# Antibody Fv mutants against a Methanococcus nitrogen fixation-related protein

The target, a nitrogen fixation-related protein from Methanococcus: MESLKVAIASTDGVNVNMHFGAATHFLIFEIKDNVAEFLEFRENPTKHIKDHTDRWNYALELLKDCGAIFCSRMGDHPKSVLEGKGMKVVMTENTLKDALKEFLTA

The starting Fv, numbered sequentially along each chain: VH: EVQLVQSGAEVKKPGSSVKVSCKASGGPRIFHIISWVRQAPGQGLEWMGGIIPVLDMANYAQKFQGRVTITADESTSTAYMELSSLRSEDTAVYYCARFSFPQDYVTSWGQGTLVTVSS VL: NFMLTQPHSVSESPGKTVTISCTRSSGSIGSDYIYWYQQRPGSAPTTVIYRYDQRPSGVPDRFSGSIDSSSNSASLTISGLKTEDEADYYCQSALNSQTKWVFGGGTKLTVL

In silico complex, binder last:
Amino acid sequence: MESLKVAIASTDGVNVNMHFGAATHFLIFEIKDNVAEFLEFRENPTKHIKDHTDRWNYALELLKDCGAIFCSRMGDHPKSVLEGKGMKVVMTENTLKDALKEFLTA
Amino acid sequence: EVQLVQSGAEVKKPGSSVKVSCKASGGPRIFHIISWVRQAPGQGLEWMGGIIPVLDMANYAQKFQGRVTITADESTSTAYMELSSLRSEDTAVYYCARFSFPQDYVTSWGQGTLVTVSS
Amino acid sequence: NFMLTQPHSVSESPGKTVTISCTRSSGSIGSDYIYWYQQRPGSAPTTVIYRYDQRPSGVPDRFSGSIDSSSNSASLTISGLKTEDEADYYCQSALNSQTKWVFGGGTKLTVL
């Protein structure tokens, strides 16, 4: 069965709690056979990118292999671009566990 | 600043099991991995496995698969490593190490727990 | 799977510079970050270099890290050697971004 990578904007691994545009990193999970497994931490070094458009474009490239992104909030423009590329955007403040469970059962 | 305090030294017979605890105190709640690393007398560091406590996701070195179980209790901020079917080669100091994010490095090591396996 | 190979021992005089190598047996050294740990006798290890060349807060700037893709290796360099630098040094890398670790064999640094 093919796998899906999901990116989660979380500081503590408990809650989805970072705004997409302010996220300093993403936790990447691989979903295979309806089971989620942590793959990696991806750093999003926005402090070295001064232009706002360049910052979220960097994040788009960083996450291009992902099929879904979980964050607490995302601006309308990045959301439109990501959804236009076929990525599911999940805006939530739930726990990672609950958000992943809901995603897996939808 | 997180401190890791491990349970005390143990003397075990071959064939038995040992369970070493690693309690975290201080510092803010952040995403982290607890790894278990051992060091036999006069030898180097050897990774045994690790756990992401908030997700209850454990990984094990192939050498220890089937003999080691790593768990965590979030309510007490304590991780555990249990090694079964002990043999004399398992005599070592066992360390826990906390790999923290976003720091992206090991920010704390436990003091080590000496496990001596002798008949 | 890959191995990390370090020299067994190195020695140098106070005030001088020493370099400890860490060579990866297969796959590129640039594929997975390298970390360096210092372990003084009787003590737990501590991190001195992370992600190839970064220093944790509190680690002196005389500690530095680098990689060299032509030799497929990472290096820890300690300049201005002090007697308290006498310790064992380990490199470490990970498969799958920190969830499977590999240590080098360790290098004993003697400061004469």

All structures and binding outcomes here are computer predictions, not measurements.

## Heavy-chain valine 54 to threonine, light-chain serine 97 to lysine

Val54 in CDR-H2 rests on target Gly13 and Val14, and Ser97 in CDR-L3 touches target Glu40. With both mutations, predicted binding is much stronger, so this mutant replaces the start as the reference for comparison.

Thr54 keeps valine's packing and adds a hydrogen bond to the Gly13 backbone, while Lys97 finds no lasting partner. The new bond is a plausible cause, although the mutations are not separated here.

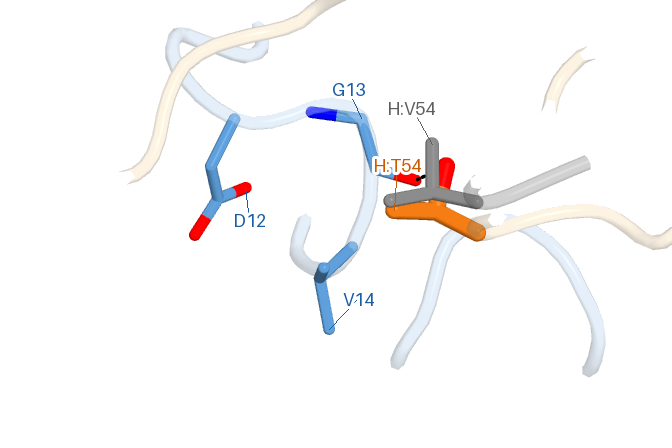
Heavy-chain valine 54 to threonine, with the old side chain gray, the new one orange, and target Asp12, Gly13 and Val14 blue. Throughout, dashed lines are the polar contacts of just the one model drawn; a bond that most other predictions lack is treated as absent in the text.

## Heavy-chain proline 102 to valine

Pro102 in CDR-H3 lies against target Phe41. The modelled interaction gets far weaker, and proline stays.

No reliable binding pose emerges, so contacts cannot explain the loss. Proline's restricted backbone may help shape the loop.

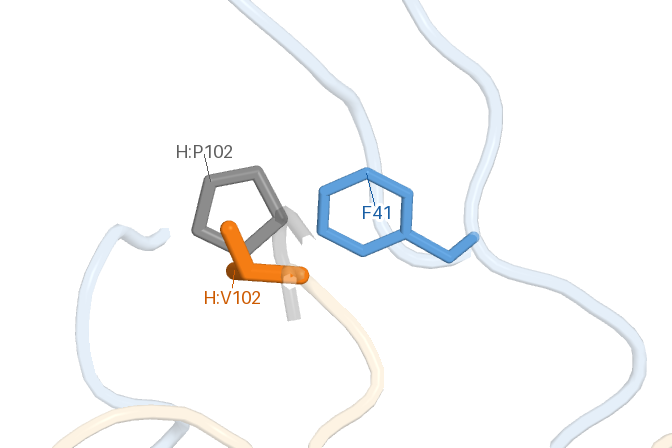
Heavy-chain proline 102 to valine, beside target Phe41.

## Heavy-chain phenylalanines 31 and 101 to tyrosine

Phe31 in CDR-H1 contacts target Asp12, Gly13, Leu27 and Phe38 and shares a backbone hydrogen bond with Thr11. Phe101 in CDR-H3 meets target Phe41. The pair is predicted to diminish binding sharply and is dropped.

The Fv's placement becomes uncertain. Burying an unpaired hydroxyl is costly, which could be the trouble at either site.

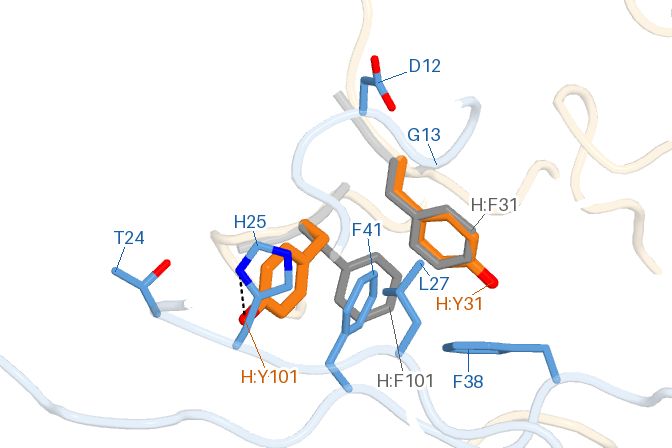
Heavy-chain phenylalanines 31 and 101 to tyrosine, near target Leu27, Phe38 and Phe41.

## Heavy-chain arginine 29 to lysine, threonine 54 to asparagine

Arg29 in CDR-H1 grazes target Asp12 and Val14, while Thr54 bonds to target Gly13 and packs there and on Val14. Predicted binding is stronger, making this the reference.

Lys29 only brushes Val14. Asn54 gives up the packing but retains the backbone bond. Heavy-chain Ile30 now touches Asp12, and heavy-chain Phe31 moves its backbone bond from target Thr11 to Asp12 and reaches Phe41. Light-chain Arg51 loses its salt bridge to target Glu43. CDR-H1 may sit better, through either mutation.

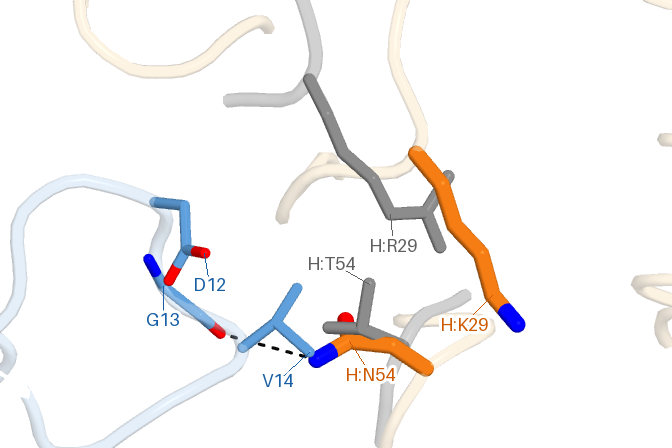
Heavy-chain arginine 29 to lysine and threonine 54 to asparagine, with target Asp12, Gly13 and Val14.

## Heavy-chain serine 100 to arginine, aspartate 104 to asparagine

In CDR-H3, Ser100 skims target Phe41 and Asp104 leans on it. Predicted binding is essentially unchanged, so the reference stands.

Arg100 makes no consistent contact, Asn104 still meets Phe41, and light-chain Thr99 loses a hydrogen bond to the target's Phe38 backbone. Packing at 104 apparently does not require a negative charge.

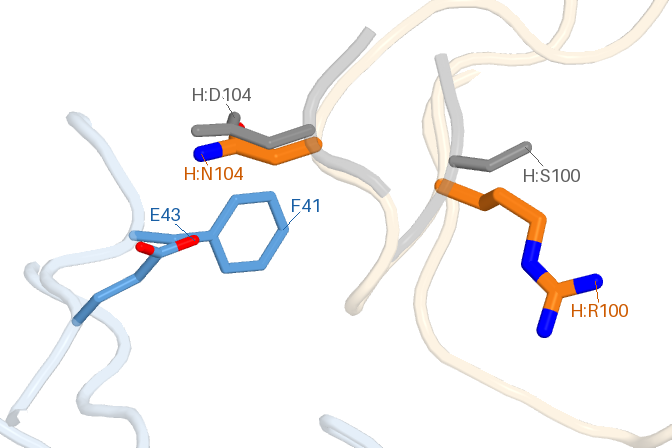
Heavy-chain serine 100 to arginine and aspartate 104 to asparagine, near target Phe41 and Glu43.

## Heavy-chain phenylalanine 101 to methionine, aspartate 104 to lysine

In this reference, Phe101 spans target Thr11, Asp12, His25, Leu27 and Phe41, and Asp104 also touches Phe41. The modelled interaction weakens greatly, and neither mutation is kept.

There is no dependable pose to inspect. Flexible methionine may be a poor substitute for a flat ring, but the charge reversal could also be responsible.

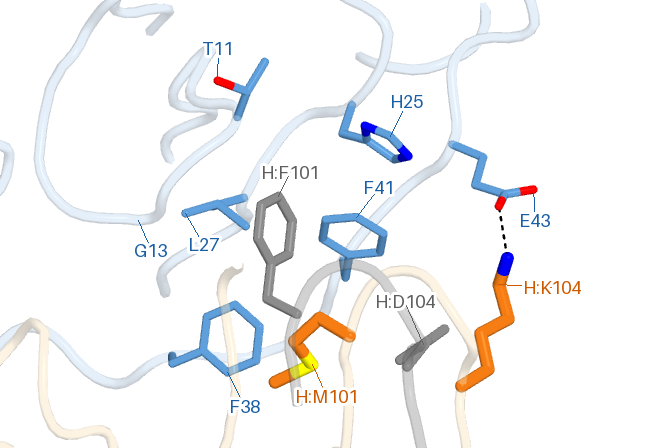
Heavy-chain phenylalanine 101 to methionine and aspartate 104 to lysine, around target His25, Leu27 and Phe41.

## Heavy-chain asparagine 54 to valine

Asn54 hydrogen bonds to the backbone of target Gly13. Restoring the starting valine makes predicted binding much weaker, so asparagine remains.

Val54 only grazes target Gly13 and Lys97, and heavy-chain Phe99 comes off target Phe41. Valine's side chain cannot hydrogen bond, so this single mutation suggests the Gly13 bond matters.

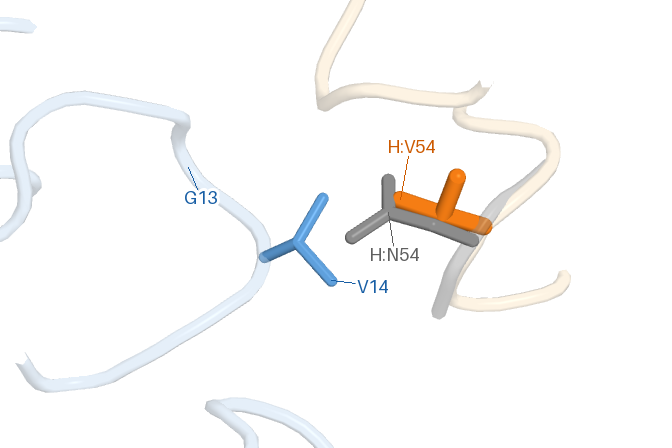
Heavy-chain asparagine 54 to valine, beside target Gly13 and Val14.

## Heavy-chain phenylalanine 31 to glutamate, light-chain asparagine 96 to glycine

Phe31 covers target Gly13, Leu27, Phe38 and Phe41, with a backbone bond to Asp12. Asn96 in CDR-L3 hydrogen bonds to target Glu37 and touches Leu39. Predicted binding falls steeply, and the reference holds.

The complex cannot be placed with confidence. A carboxylate probably suits this hydrophobic patch poorly, though glycine also removes a bonding side chain and may loosen CDR-L3.

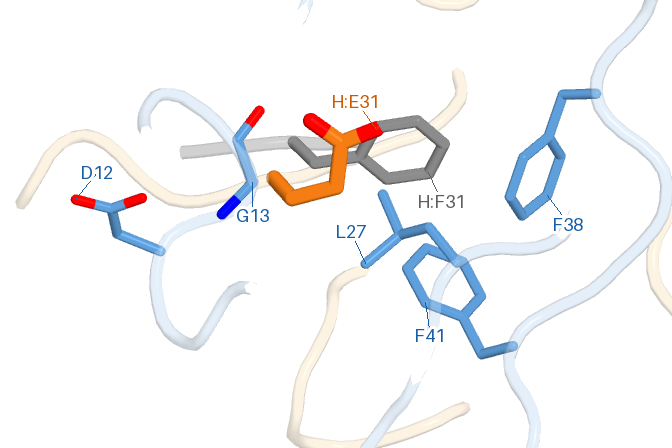
Heavy-chain phenylalanine 31 to glutamate, among target Asp12, Gly13, Leu27, Phe38 and Phe41.

## Heavy-chain asparagine 54 to isoleucine

This mutation puts a branched hydrocarbon in place of the amide bonded to target Gly13. The modelled interaction is far weaker, and the mutant is set aside.

Ile54 settles against target Val14 without that bond, and light-chain Thr99 loses its bond to the target's Phe38 backbone. Hydrophobic contact does not seem to compensate.

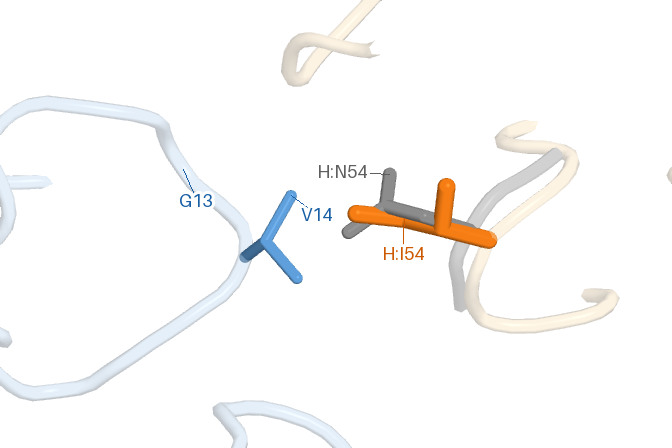
Heavy-chain asparagine 54 to isoleucine, with target Gly13 and Val14.

## Light-chain asparagine 96 to tyrosine, glutamine 98 to glutamate

Both residues follow a target strand. Asn96 bonds to its Glu37 and touches Leu39, while Gln98 pairs backbones with Leu39, contacts Glu40 and bonds to the Phe41 backbone. Predicted binding is much weaker, so both mutations are discarded.

Tyr96 lies on Glu40, and Glu98 merely brushes target Glu37 and Phe38. Their hydrogen bonds vanish along with some heavy-chain packing, although light-chain Arg51 regains target Glu43. The acidic strand may repel glutamate, or tyrosine may be too bulky.

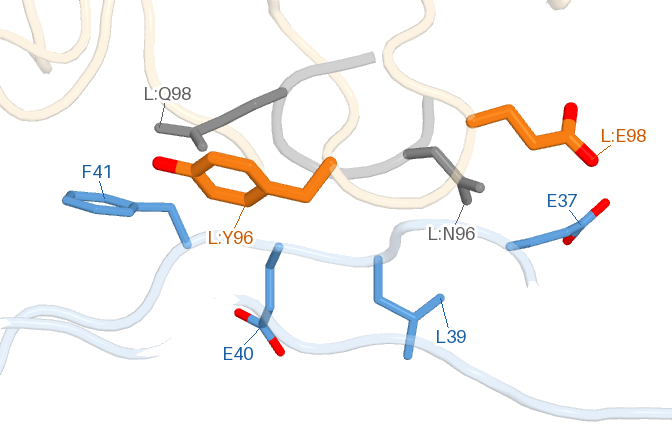
Light-chain asparagine 96 to tyrosine and glutamine 98 to glutamate near target Glu37, Leu39, Glu40 and Phe41, with the old binder overlaid on the new pose.

## Light-chain lysine 97 to serine

Lys97 rests on target Glu40 in the current reference. Returning to serine is predicted to boost binding, and this mutant becomes the reference.

Ser97 contacts target Glu37 and Leu39 and hydrogen bonds to the Phe38 backbone. Heavy-chain Pro102 gains target His25, while light-chain Asn96 and Gln98 shed some contacts. The small residue likely fits closer to the strand, which also suggests that threonine drove the first mutant's gain.

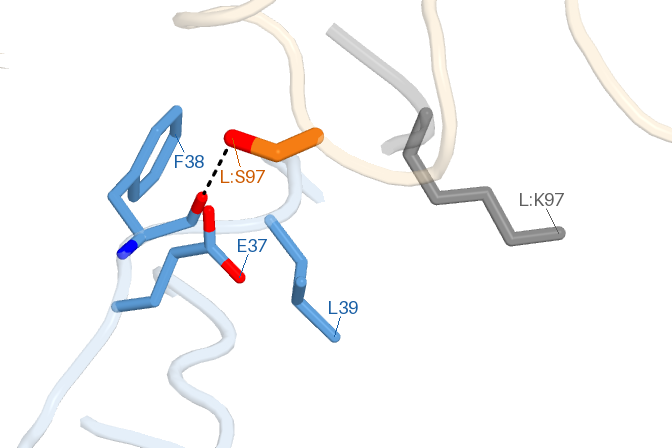
Light-chain lysine 97 to serine near target Glu37, Phe38 and Leu39, with the old binder overlaid on the new pose.

## Heavy-chain asparagine 54 to glutamate, phenylalanine 101 to tryptophan

Asn54 holds the target's Gly13 backbone, and Phe101 covers the target patch around His25, Leu27 and Phe41. The modelled interaction gets much weaker, leaving the reference in place.

Trp101 additionally reaches target Ser10 and Gly13, but Glu54 loses the bond, and heavy-chain Leu55 and light-chain Ser97 lose packing. Charged glutamate cannot donate a hydrogen bond as asparagine can, though tryptophan's bulk may share the blame.

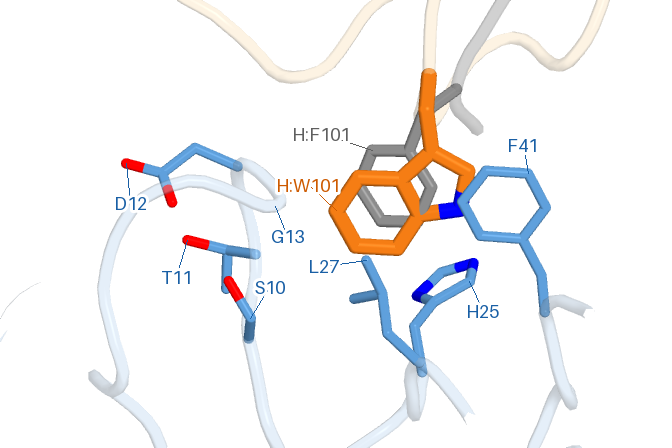
Heavy-chain phenylalanine 101 to tryptophan, against target Ser10 through Gly13, His25, Leu27 and Phe41.

## Heavy-chain asparagine 59 to arginine, phenylalanine 101 to valine

Asn59 in CDR-H2 hydrogen bonds to target Glu37, and Phe101 bridges the target's Thr11 loop and neighbouring strands. These mutations greatly diminish predicted binding and are not carried forward.

Arg59 has no stable partner, and Val101 retains only target His25 and Phe41. The pose shifts, rearranging CDR-H1 contacts. Either the lost bond or the missing ring could account for this.

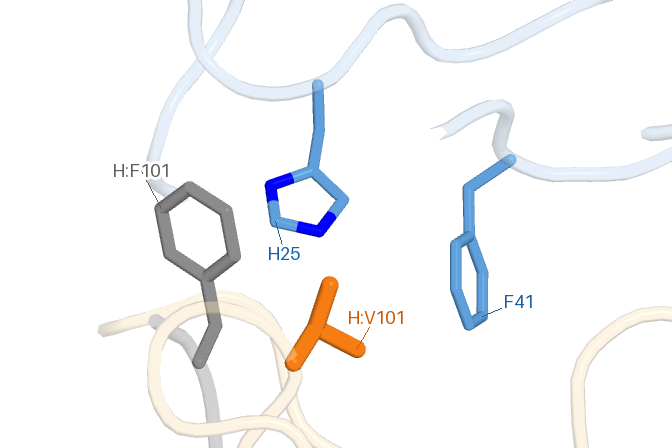
Heavy-chain phenylalanine 101 to valine near target His25 and Phe41, with the old binder overlaid on the new pose.

## Light-chain threonine 99 to valine, lysine 100 to arginine

In CDR-L3, Thr99 sits on target Phe38, and Lys100 forms a salt bridge with target Glu37. Predicted binding is far weaker, so both original residues stay.

Val99 still touches Phe38, but Arg100 loses the bridge despite keeping the charge. Heavy-chain packing thins, and heavy-chain Asp104 approaches the like-charged target Glu43. The lost bridge is a likely contributor, though valine's role is not isolated.

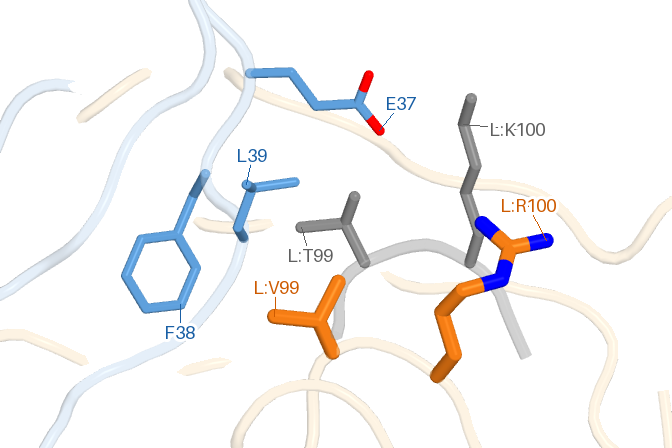
Light-chain threonine 99 to valine and lysine 100 to arginine, beside target Glu37, Phe38 and Leu39.

## Heavy-chain asparagine 54 to methionine

Here a long, flexible side chain replaces the amide that bonds to target Gly13. The modelled interaction weakens sharply, and asparagine is retained.

Met54 touches target Gly13, Val14 and Leu96 without a hydrogen bond. Heavy-chain Met57 leaves target Phe29, and light-chain Ser97 leaves target Glu37. Wider packing again appears a poor trade for the bond.

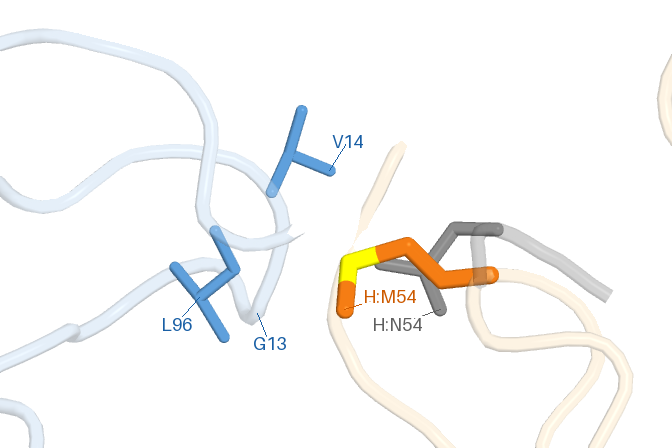
Heavy-chain asparagine 54 to methionine, with target Gly13, Val14 and Leu96.

## The best design and what the predictions favor

The best design is the reference reached with light-chain lysine 97 to serine: VH: EVQLVQSGAEVKKPGSSVKVSCKASGGPKIFHIISWVRQAPGQGLEWMGGIIPNLDMANYAQKFQGRVTITADESTSTAYMELSSLRSEDTAVYYCARFSFPQDYVTSWGQGTLVTVSS VL: NFMLTQPHSVSESPGKTVTISCTRSSGSIGSDYIYWYQQRPGSAPTTVIYRYDQRPSGVPDRFSGSIDSSSNSASLTISGLKTEDEADYYCQSALNSQTKWVFGGGTKLTVL

Its predicted binding is far stronger than the start's, with a confidently modelled interface. The net mutations are heavy-chain arginine 29 to lysine and valine 54 to asparagine.

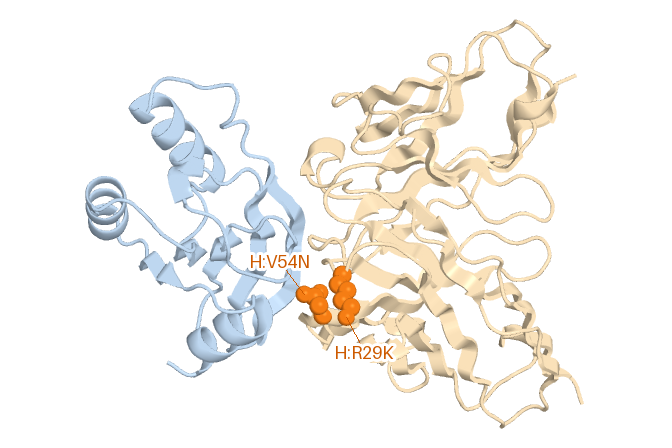
The final complex, with the target pale blue, the binder pale orange and side chains that differ from the start as orange spheres.

At heavy-chain 54, the predictions favor a compact hydrogen-bond donor, asparagine or threonine, facing the target's Gly13 backbone. They favor heavy-chain Phe31 and Phe101 over the hydrophobic surface of target Leu27, Phe38 and Phe41, although neither ring is mutated alone, and proline at heavy-chain 102.

Along target Glu37 through Leu39, they favor a small polar residue at light-chain 97. Paired mutants also support keeping light-chain Asn96, Gln98 and Lys100 and heavy-chain Asn59, the latter two being partners of Glu37.

The clearest things to avoid are hydrophobic side chains at heavy-chain 54 and valine at heavy-chain 102. Less certainly, the predictions argue against replacing either phenylalanine, adding negative charge beside the acidic strand, or assuming that arginine can take over lysine's salt bridge.